Reading the interface of a minibinder against a four helix bundle protein

The starting design is a 75-residue minibinder that lays its first helix along the target, a four helix bundle protein from Candidatus Shapirobacteria. Every structure and outcome here is computed, and none has been measured.

Target sequence: MTERYNLVERVEKLGKSIISFAKQIPKNTITLPLISQFIRAGTSIGANYCEADDAESRNDYIHKVGIAKKEAREAMYWTKMLVEAEPKLKNEALVIYQEAKEVNLIMNAIIIF

Starting binder sequence: WKKKYKLVAMAAQIAIDAMNIKSDDFDDDDDDIDVDEFLKKAKKAVKKAGGDLSPELKKMMMEVVKKIAKLIKKQ

Computed backbone of the complex, before any changes:
Amino acid sequence: MTERYNLVERVEKLGKSIISFAKQIPKNTITLPLISQFIRAGTSIGANYCEADDAESRNDYIHKVGIAKKEAREAMYWTKMLVEAEPKLKNEALVIYQEAKEVNLIMNAIIIF
Amino acid sequence: WKKKYKLVAMAAQIAIDAMNIKSDDFDDDDDDIDVDEFLKKAKKAVKKAGGDLSPELKKMMMEVVKKIAKLIKKQ
Repeated sequence: MTERYNLVERVEKLGKSIISFAKQIPKNTITLPLISQFIRAGTSIGANYCEADDAESRNDYIHKVGIAKKEAREAMYWTKMLVEAEPKLKNEALVIYQEAKEVNLIMNAIIIF
Repeated sequence: WKKKYKLVAMAAQIAIDAMNIKSDDFDDDDDDIDVDEFLKKAKKAVKKAGGDLSPELKKMMMEVVKKIAKLIKKQ
């Protein structure tokens, strides 16, 4: 039952999808700094949630989930910047954006509970 | 405390998956989400996924659904 809705697995998959999408982006002086920020934020979602999953206290858990929530919001922002730089990839970017938005909302729900 | 939050995370995922999210554009605004429709879909998803859950666990999952609805409404 718990294995069916595994948030650790979900945020790992999101991080992999972010890397895979980043490989499609043409590299130039405009996109390179954006890609760097996008990958950092996008892979940090899973990194912080994995640390939350290993937390030794409730306060540490909520703190790490809060960081992961903020990284998800930031990843959404960089996705919009990347589409401005490369509009042809909008449809692919929307997939990433929507998942980061869902993850952000899930983590917000955890925090307020 | 860990068991409680694992269930919260599961309930939140079930509820949000039930929202049927397809975006045609980079919309940060959740105003398009009908809270009543969200509650209807989330309750249906919980019933479908959690038929074997104890009454206590079902109650907690419904509390999570209601809290997510409040988050959406505040937007």

The binder's Trp1 and Tyr5 sit against target Arg58 and Tyr61, while its Val8, Ala9, Ala12 and Ile16 follow a nonpolar strip formed by target Phe113, Ile110, Ile106 and Leu105. An acidic loop then carries binder Phe26 to a patch around target Val83, Leu94 and Tyr97, and the binder's third helix covers the target's C-terminal end. Each step changes the baseline, the best design so far, which is initially this one.

Does Y5W+I16V strengthen or weaken the complex with the target? Prediction: it does neither. Tryptophan at binder position 5 gives up a hydrogen bond to target Arg58 and trades Ile110 for Phe113, but still lies against Arg58, Tyr61 and Ile62. Valine reaches the same target residues as Ile16 did. Keeping each side chain's general character appears to suffice, and the baseline stays.

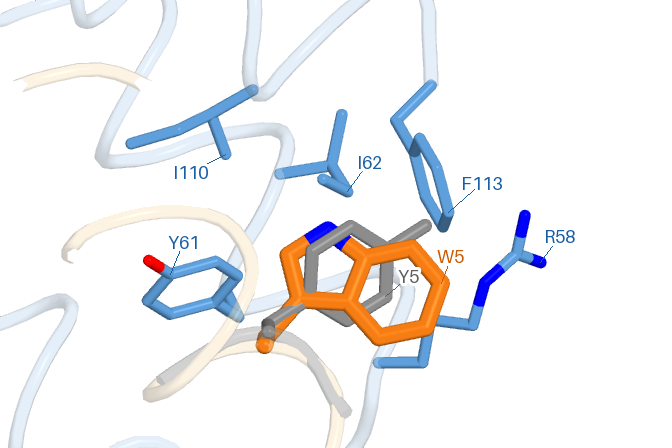
Y5W beside target Arg58, Tyr61, Ile62, Ile110 and Phe113, with the old side chain gray, the new one orange and the target's residues blue. Throughout, dashed lines are the polar contacts of just the one model drawn; the text follows the consensus of the predictions, so the two can differ.

What is the impact of A12K+I21H on binding strength? Prediction: it decreases sharply. The model finds no reliable placement for this binder, so there are no new contacts to read. Binder Ala12 had rested on target Ile106, and Ile21 on Gln98. A long, charged lysine plausibly fits badly against the nonpolar strip, though the histidine may share the blame.

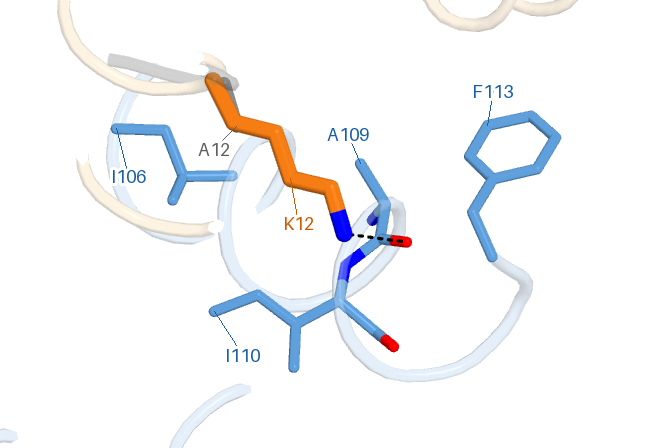
A12K with target Ile106, Ala109, Ile110 and Phe113.

Does K4R+F26L favor or disfavor binding? Prediction: it does neither. Arginine loses the contact binder Lys4 made with target Phe113. Leucine, smaller than phenylalanine, no longer reaches target Lys90 or Ala93 but keeps Lys80, Val83, Leu94 and Tyr97, and its backbone hydrogen bonds to Tyr97. This patch apparently does not require an aromatic ring.

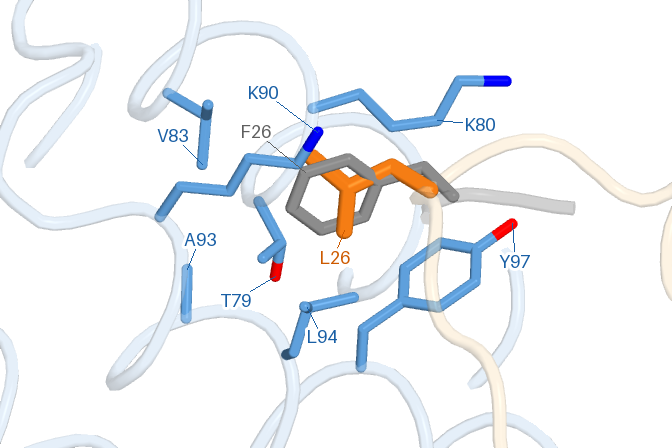
F26L among target Lys80, Val83, Leu94, Tyr97 and their neighbors.

Is binding preserved, improved or reduced following I21E? Prediction: reduced. Binder Ile21 leaned on target Gln98, whereas glutamate finds no lasting partner. The first helix also adjusts, with binder Gln13 losing its hydrogen bond to the backbone of target Tyr5 and gaining one to Arg10. Another negative charge near target Glu102 may be unwelcome.

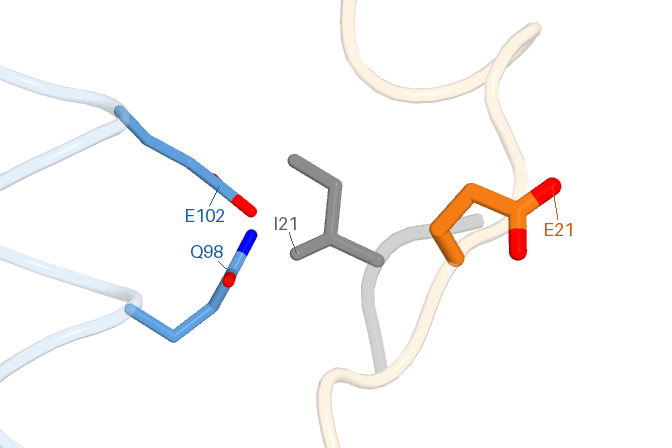
I21E near target Gln98 and Glu102.

What does F26W do to affinity? Prediction: it leaves it about unchanged. Tryptophan keeps all the phenylalanine's partners and adds target Thr79, while binder Asp25 forms a salt bridge with target Lys90. The patch has room for a larger ring, but the added contact brings no clear benefit.

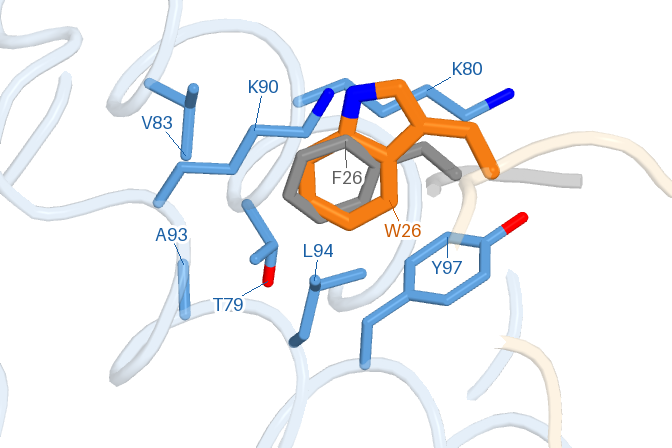
F26W among target Thr79, Lys80, Val83, Lys90, Ala93, Leu94 and Tyr97.

Does Y5I+L53E give a stronger binder, a weaker binder or no change? Prediction: a weaker binder. Isoleucine keeps target Tyr61 and Ile110 but loses Arg58 and Ile62, and the binder's first two residues let go of target Ala55. Binder position 53 has no stable target contact in either form. Since tryptophan was tolerated at position 5, a broad ring probably matters there, although L53E could act through the binder's own fold.

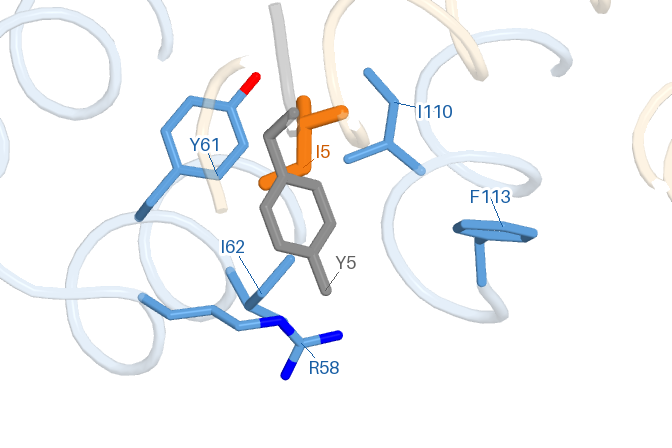
Y5I beside target Arg58, Tyr61, Ile62 and Ile110.

Does I16R+M60F strengthen or weaken the complex? Prediction: it does neither. Arginine abandons the nonpolar contacts of binder Ile16 with target Leu105 and Ile106 but forms a salt bridge with Glu102. Phenylalanine meets target Phe113, as binder Met60 did. The new charge pair may offset the lost packing.

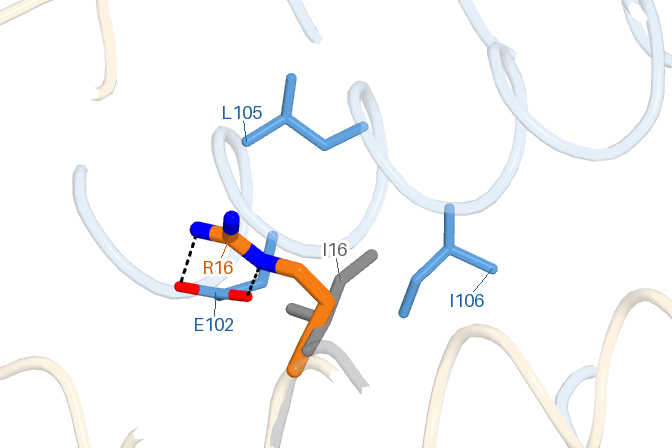
I16R beside target Glu102, Leu105 and Ile106.

How does K2N+Q13M affect binding strength? Prediction: it is essentially unaffected. Both changes remove a hydrogen bond to the target's backbone, from binder Lys2 to Ala55 and from binder Gln13 to Tyr5. Methionine still lies against target Tyr5, Leu7 and Ile106, and adds Asn6. Neither bond seems indispensable when that packing remains.

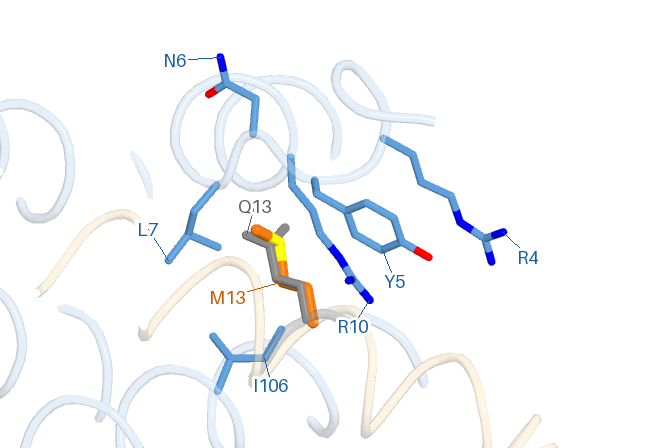
Q13M with target Tyr5, Asn6, Leu7 and Ile106.

Is K2R+I16E favorable or unfavorable for binding? Prediction: unfavorable. Arginine preserves the bond to target Ala55, so suspicion falls on the glutamate. It loses target Leu105 and puts a negative charge next to Glu102. It does pair with target Arg10, but binder Asp17 loses its own salt bridge to that residue, so one pairing merely replaces another.

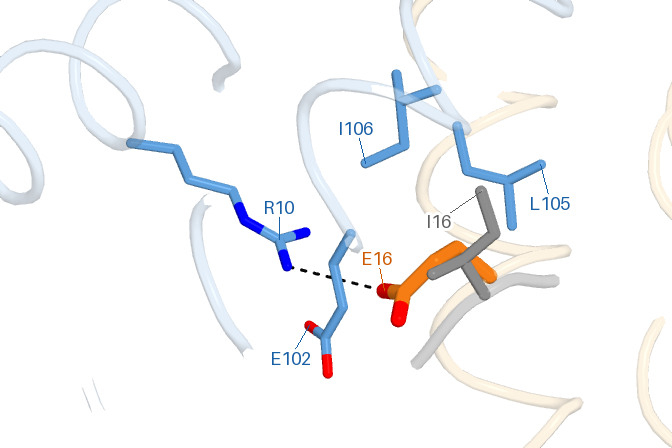
I16E with target Arg10, Glu102, Leu105 and Ile106.

Following L71M, is binding preserved, improved or reduced? Prediction: improved. In the binder's third helix, Leu71 touched target Asn108 and Ile112. Methionine keeps both and also reaches Leu105, probably because its longer, flexible side chain can stretch along the nonpolar surface. L71M is carried forward into the baseline.

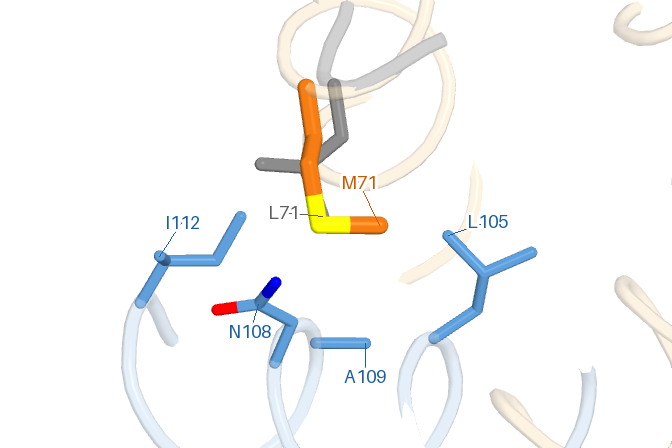
L71M against target Leu105, Asn108, Ala109 and Ile112.

What happens to affinity with F26R+K67V? Prediction: it stays about the same. Arginine makes none of binder Phe26's contacts. Valine still touches target Ile112 and Phe113 but cannot hydrogen bond to their backbone as Lys67 does in this baseline. Binder Lys4 and Tyr5 gain bonds to the backbone of Phe113, which may compensate, but the contacts do not fully explain why vacating a whole patch costs so little.

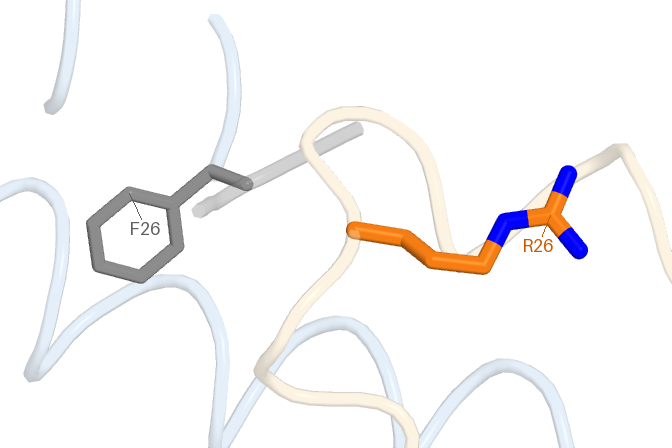
F26R, with the old binder overlaid on the new pose and no target residue near enough to draw.

Where does K4E+Q13R belong: stronger binder, weaker binder or no change? Prediction: a much weaker binder. Glutamate at binder position 4 exchanges contact with target Phe113 for a salt bridge with Arg58. Arginine at 13 loses target Leu7 and Ile106 and brings a positive charge close to Arg10, whose salt bridge with binder Asp17 disappears. Repulsion and lost packing are likely causes, though the two changes cannot be separated.

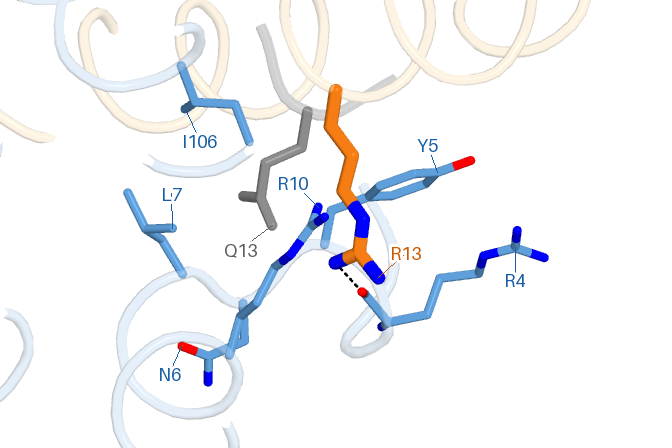
Q13R near target Arg4, Tyr5, Leu7, Arg10 and Ile106.

Is the complex strengthened or weakened by V8T+D31E? Prediction: weakened. Threonine touches target Ile110 and Phe113 just as binder Val8 did, and binder position 31 stays without a regular partner, so the contacts alone give no explanation. Threonine resembles valine in shape but swaps a methyl for a hydroxyl, which may be costly to bury between nonpolar side chains.

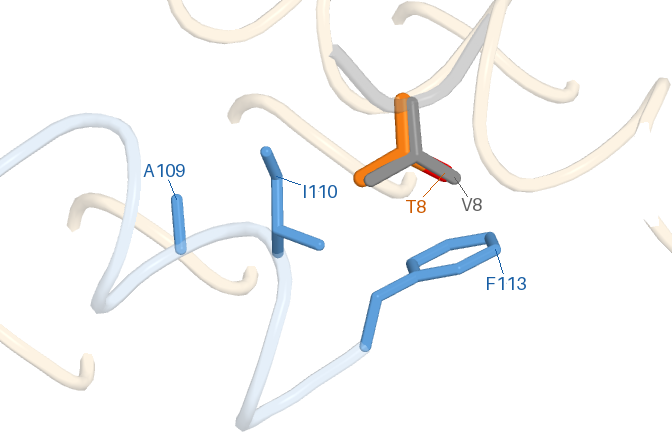
V8T against target Ala109, Ile110 and Phe113.

What impact does I16Q have on binding strength? Prediction: it decreases. Glutamine retains target Glu102 and Ile106 but loses Leu105, and the bridge from binder Asp17 to target Arg10 breaks. Together, the variants at binder position 16 suggest that it needs either nonpolar contact with Leu105, as isoleucine and valine provide, or a compensating attraction to Glu102, as arginine provides.

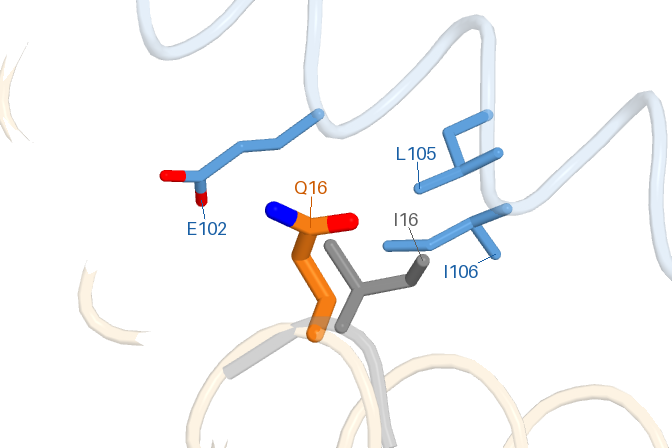
I16Q beside target Glu102, Leu105 and Ile106.

Does W1M favor or disfavor binding? Prediction: it disfavors binding. Binder Trp1 spreads across target Ala55, Ser57, Arg58 and Tyr61. Methionine holds on to none of them, and neighboring Lys2 loses its bond to Ala55. A broad, rigid ring seems to settle this end of the binder in a way that a flexible chain does not.

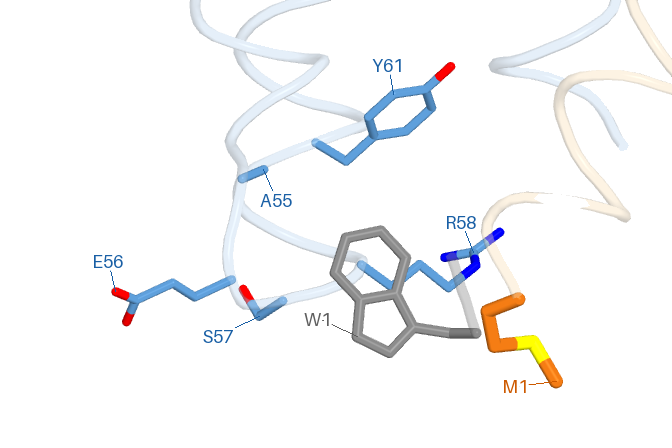
W1M near target Ala55, Ser57, Arg58 and Tyr61.

Does D52L+K67R preserve, improve or reduce binding? Prediction: it reduces it. Binder Asp52 only grazed target Met1, and leucine makes no lasting contact. Arginine at 67 keeps the backbone hydrogen bonds to target Ile112 and Phe113 but stops packing against Phe113. Farther off, binder Gln13 shifts partners and Asp17 loses target Arg10. Which change causes the decline is unclear.

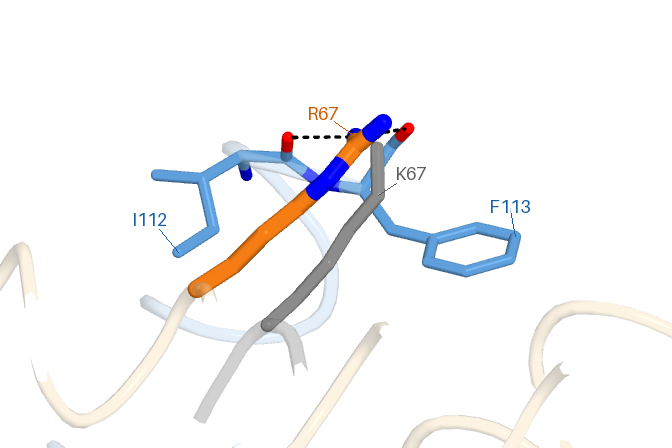
K67R beside target Ile112 and Phe113.

What does F26S do to affinity? Prediction: it lowers it. Little serine leaves the patch around target Val83, Leu94 and Tyr97 uncovered, and the binder's Asp17 and Asp28 lose their salt bridges to target Arg10 and Arg73. Arginine also vacated the patch without a clear penalty, but it came with K67V and new bonds elsewhere. Losing Phe26 therefore seems costly unless something makes up for it.

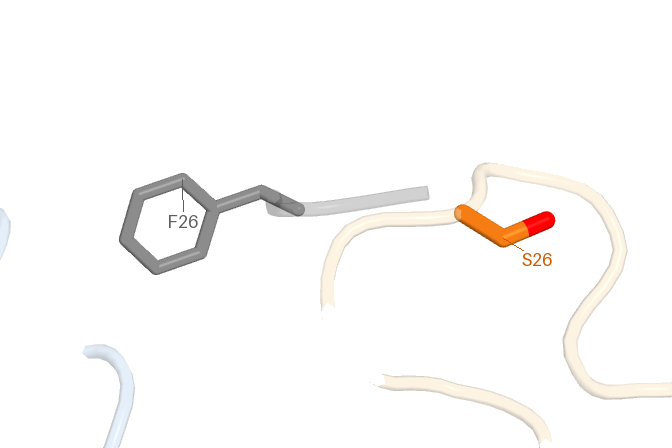
F26S, with the old binder overlaid on the new pose and no target residue near enough to draw.

Is the result of D30Y+G50A a stronger binder, a weaker binder or no change? Prediction: a stronger binder. Binder Asp30 had no settled partner, whereas tyrosine lies against target Lys101 and Leu105 and hydrogen bonds to the backbone of Lys101. The binder's Asp27 and Asp29 gain backbone bonds to target Tyr97 and Lys101, suggesting a better seated loop. Ala50 stays out of the interface but may steady the binder's second helix, so credit cannot be assigned to either alone. Both changes join the baseline.

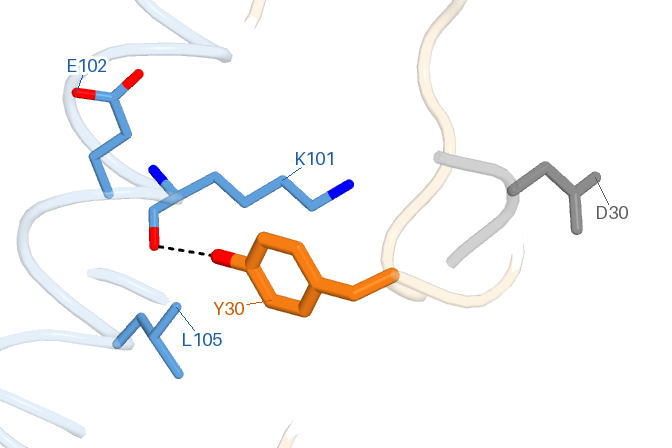
D30Y near target Lys101, Glu102 and Leu105, with the old binder overlaid on the new pose.

Does K2E+Y30E strengthen or weaken the complex? Prediction: it weakens it greatly. Glutamate at binder position 2 only brushes target Ala55, and at 30 it keeps Leu105 but loses both the packing and the hydrogen bond with Lys101. The Ala55 bond was dispensable earlier, which points toward the lost tyrosine, although two more acidic residues facing a target that carries Glu56 and Glu102 may also hurt.

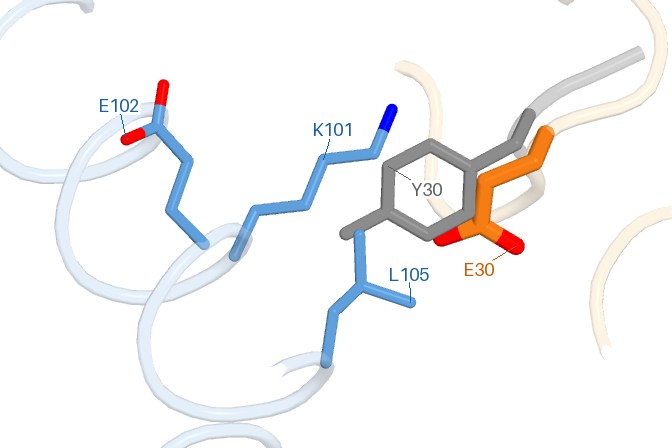
Y30E near target Lys101, Glu102 and Leu105.

The best design overall is the starting binder with D30Y+G50A+L71M. It is predicted to bind far better than the start, and its interface is modelled with confidence.

Final binder sequence: WKKKYKLVAMAAQIAIDAMNIKSDDFDDDYDDIDVDEFLKKAKKAVKKAAGDLSPELKKMMMEVVKKIAKMIKKQ

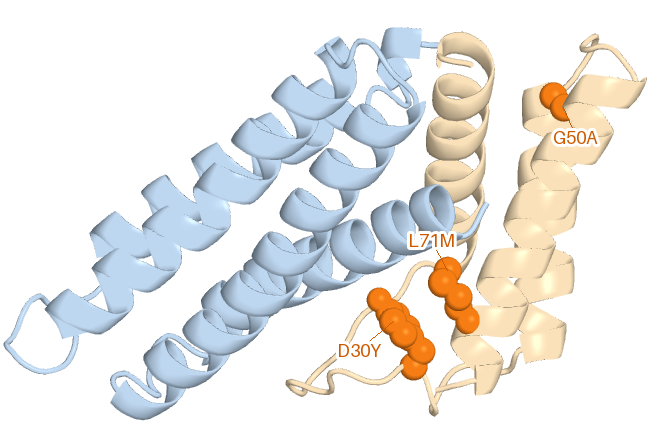
The whole final complex, with the target pale blue, the binder pale orange and the side chains that differ from the start as orange spheres.

For this target, the predictions favor covering the nonpolar strip from Leu105 to Phe113. On the binder, that suggests valine at 8, a small residue at 12 and a branched nonpolar side chain at 16, where arginine pairing with target Glu102 is also tolerated. Both improvements add a contact with target Leu105, through methionine at 71 and tyrosine at 30, the latter accompanied by alanine at 50. Broad aromatic rings at 1 and 5 suit target Arg58 and Tyr61, while leucine, phenylalanine or tryptophan at 26 can cover the Val83, Leu94 and Tyr97 patch. The salt bridge from binder Asp17 to target Arg10 looks worth keeping, since every step that lost it fared worse.

The predictions disfavor glutamine at binder position 16, glutamate at 21, methionine at 1 and serine at 26. With less certainty, because the changes came in pairs, they also argue against a hydroxyl at 8, lysine at 12, a positive charge at 13 beside target Arg10, and acidic side chains at 16 or 30 near target Glu102.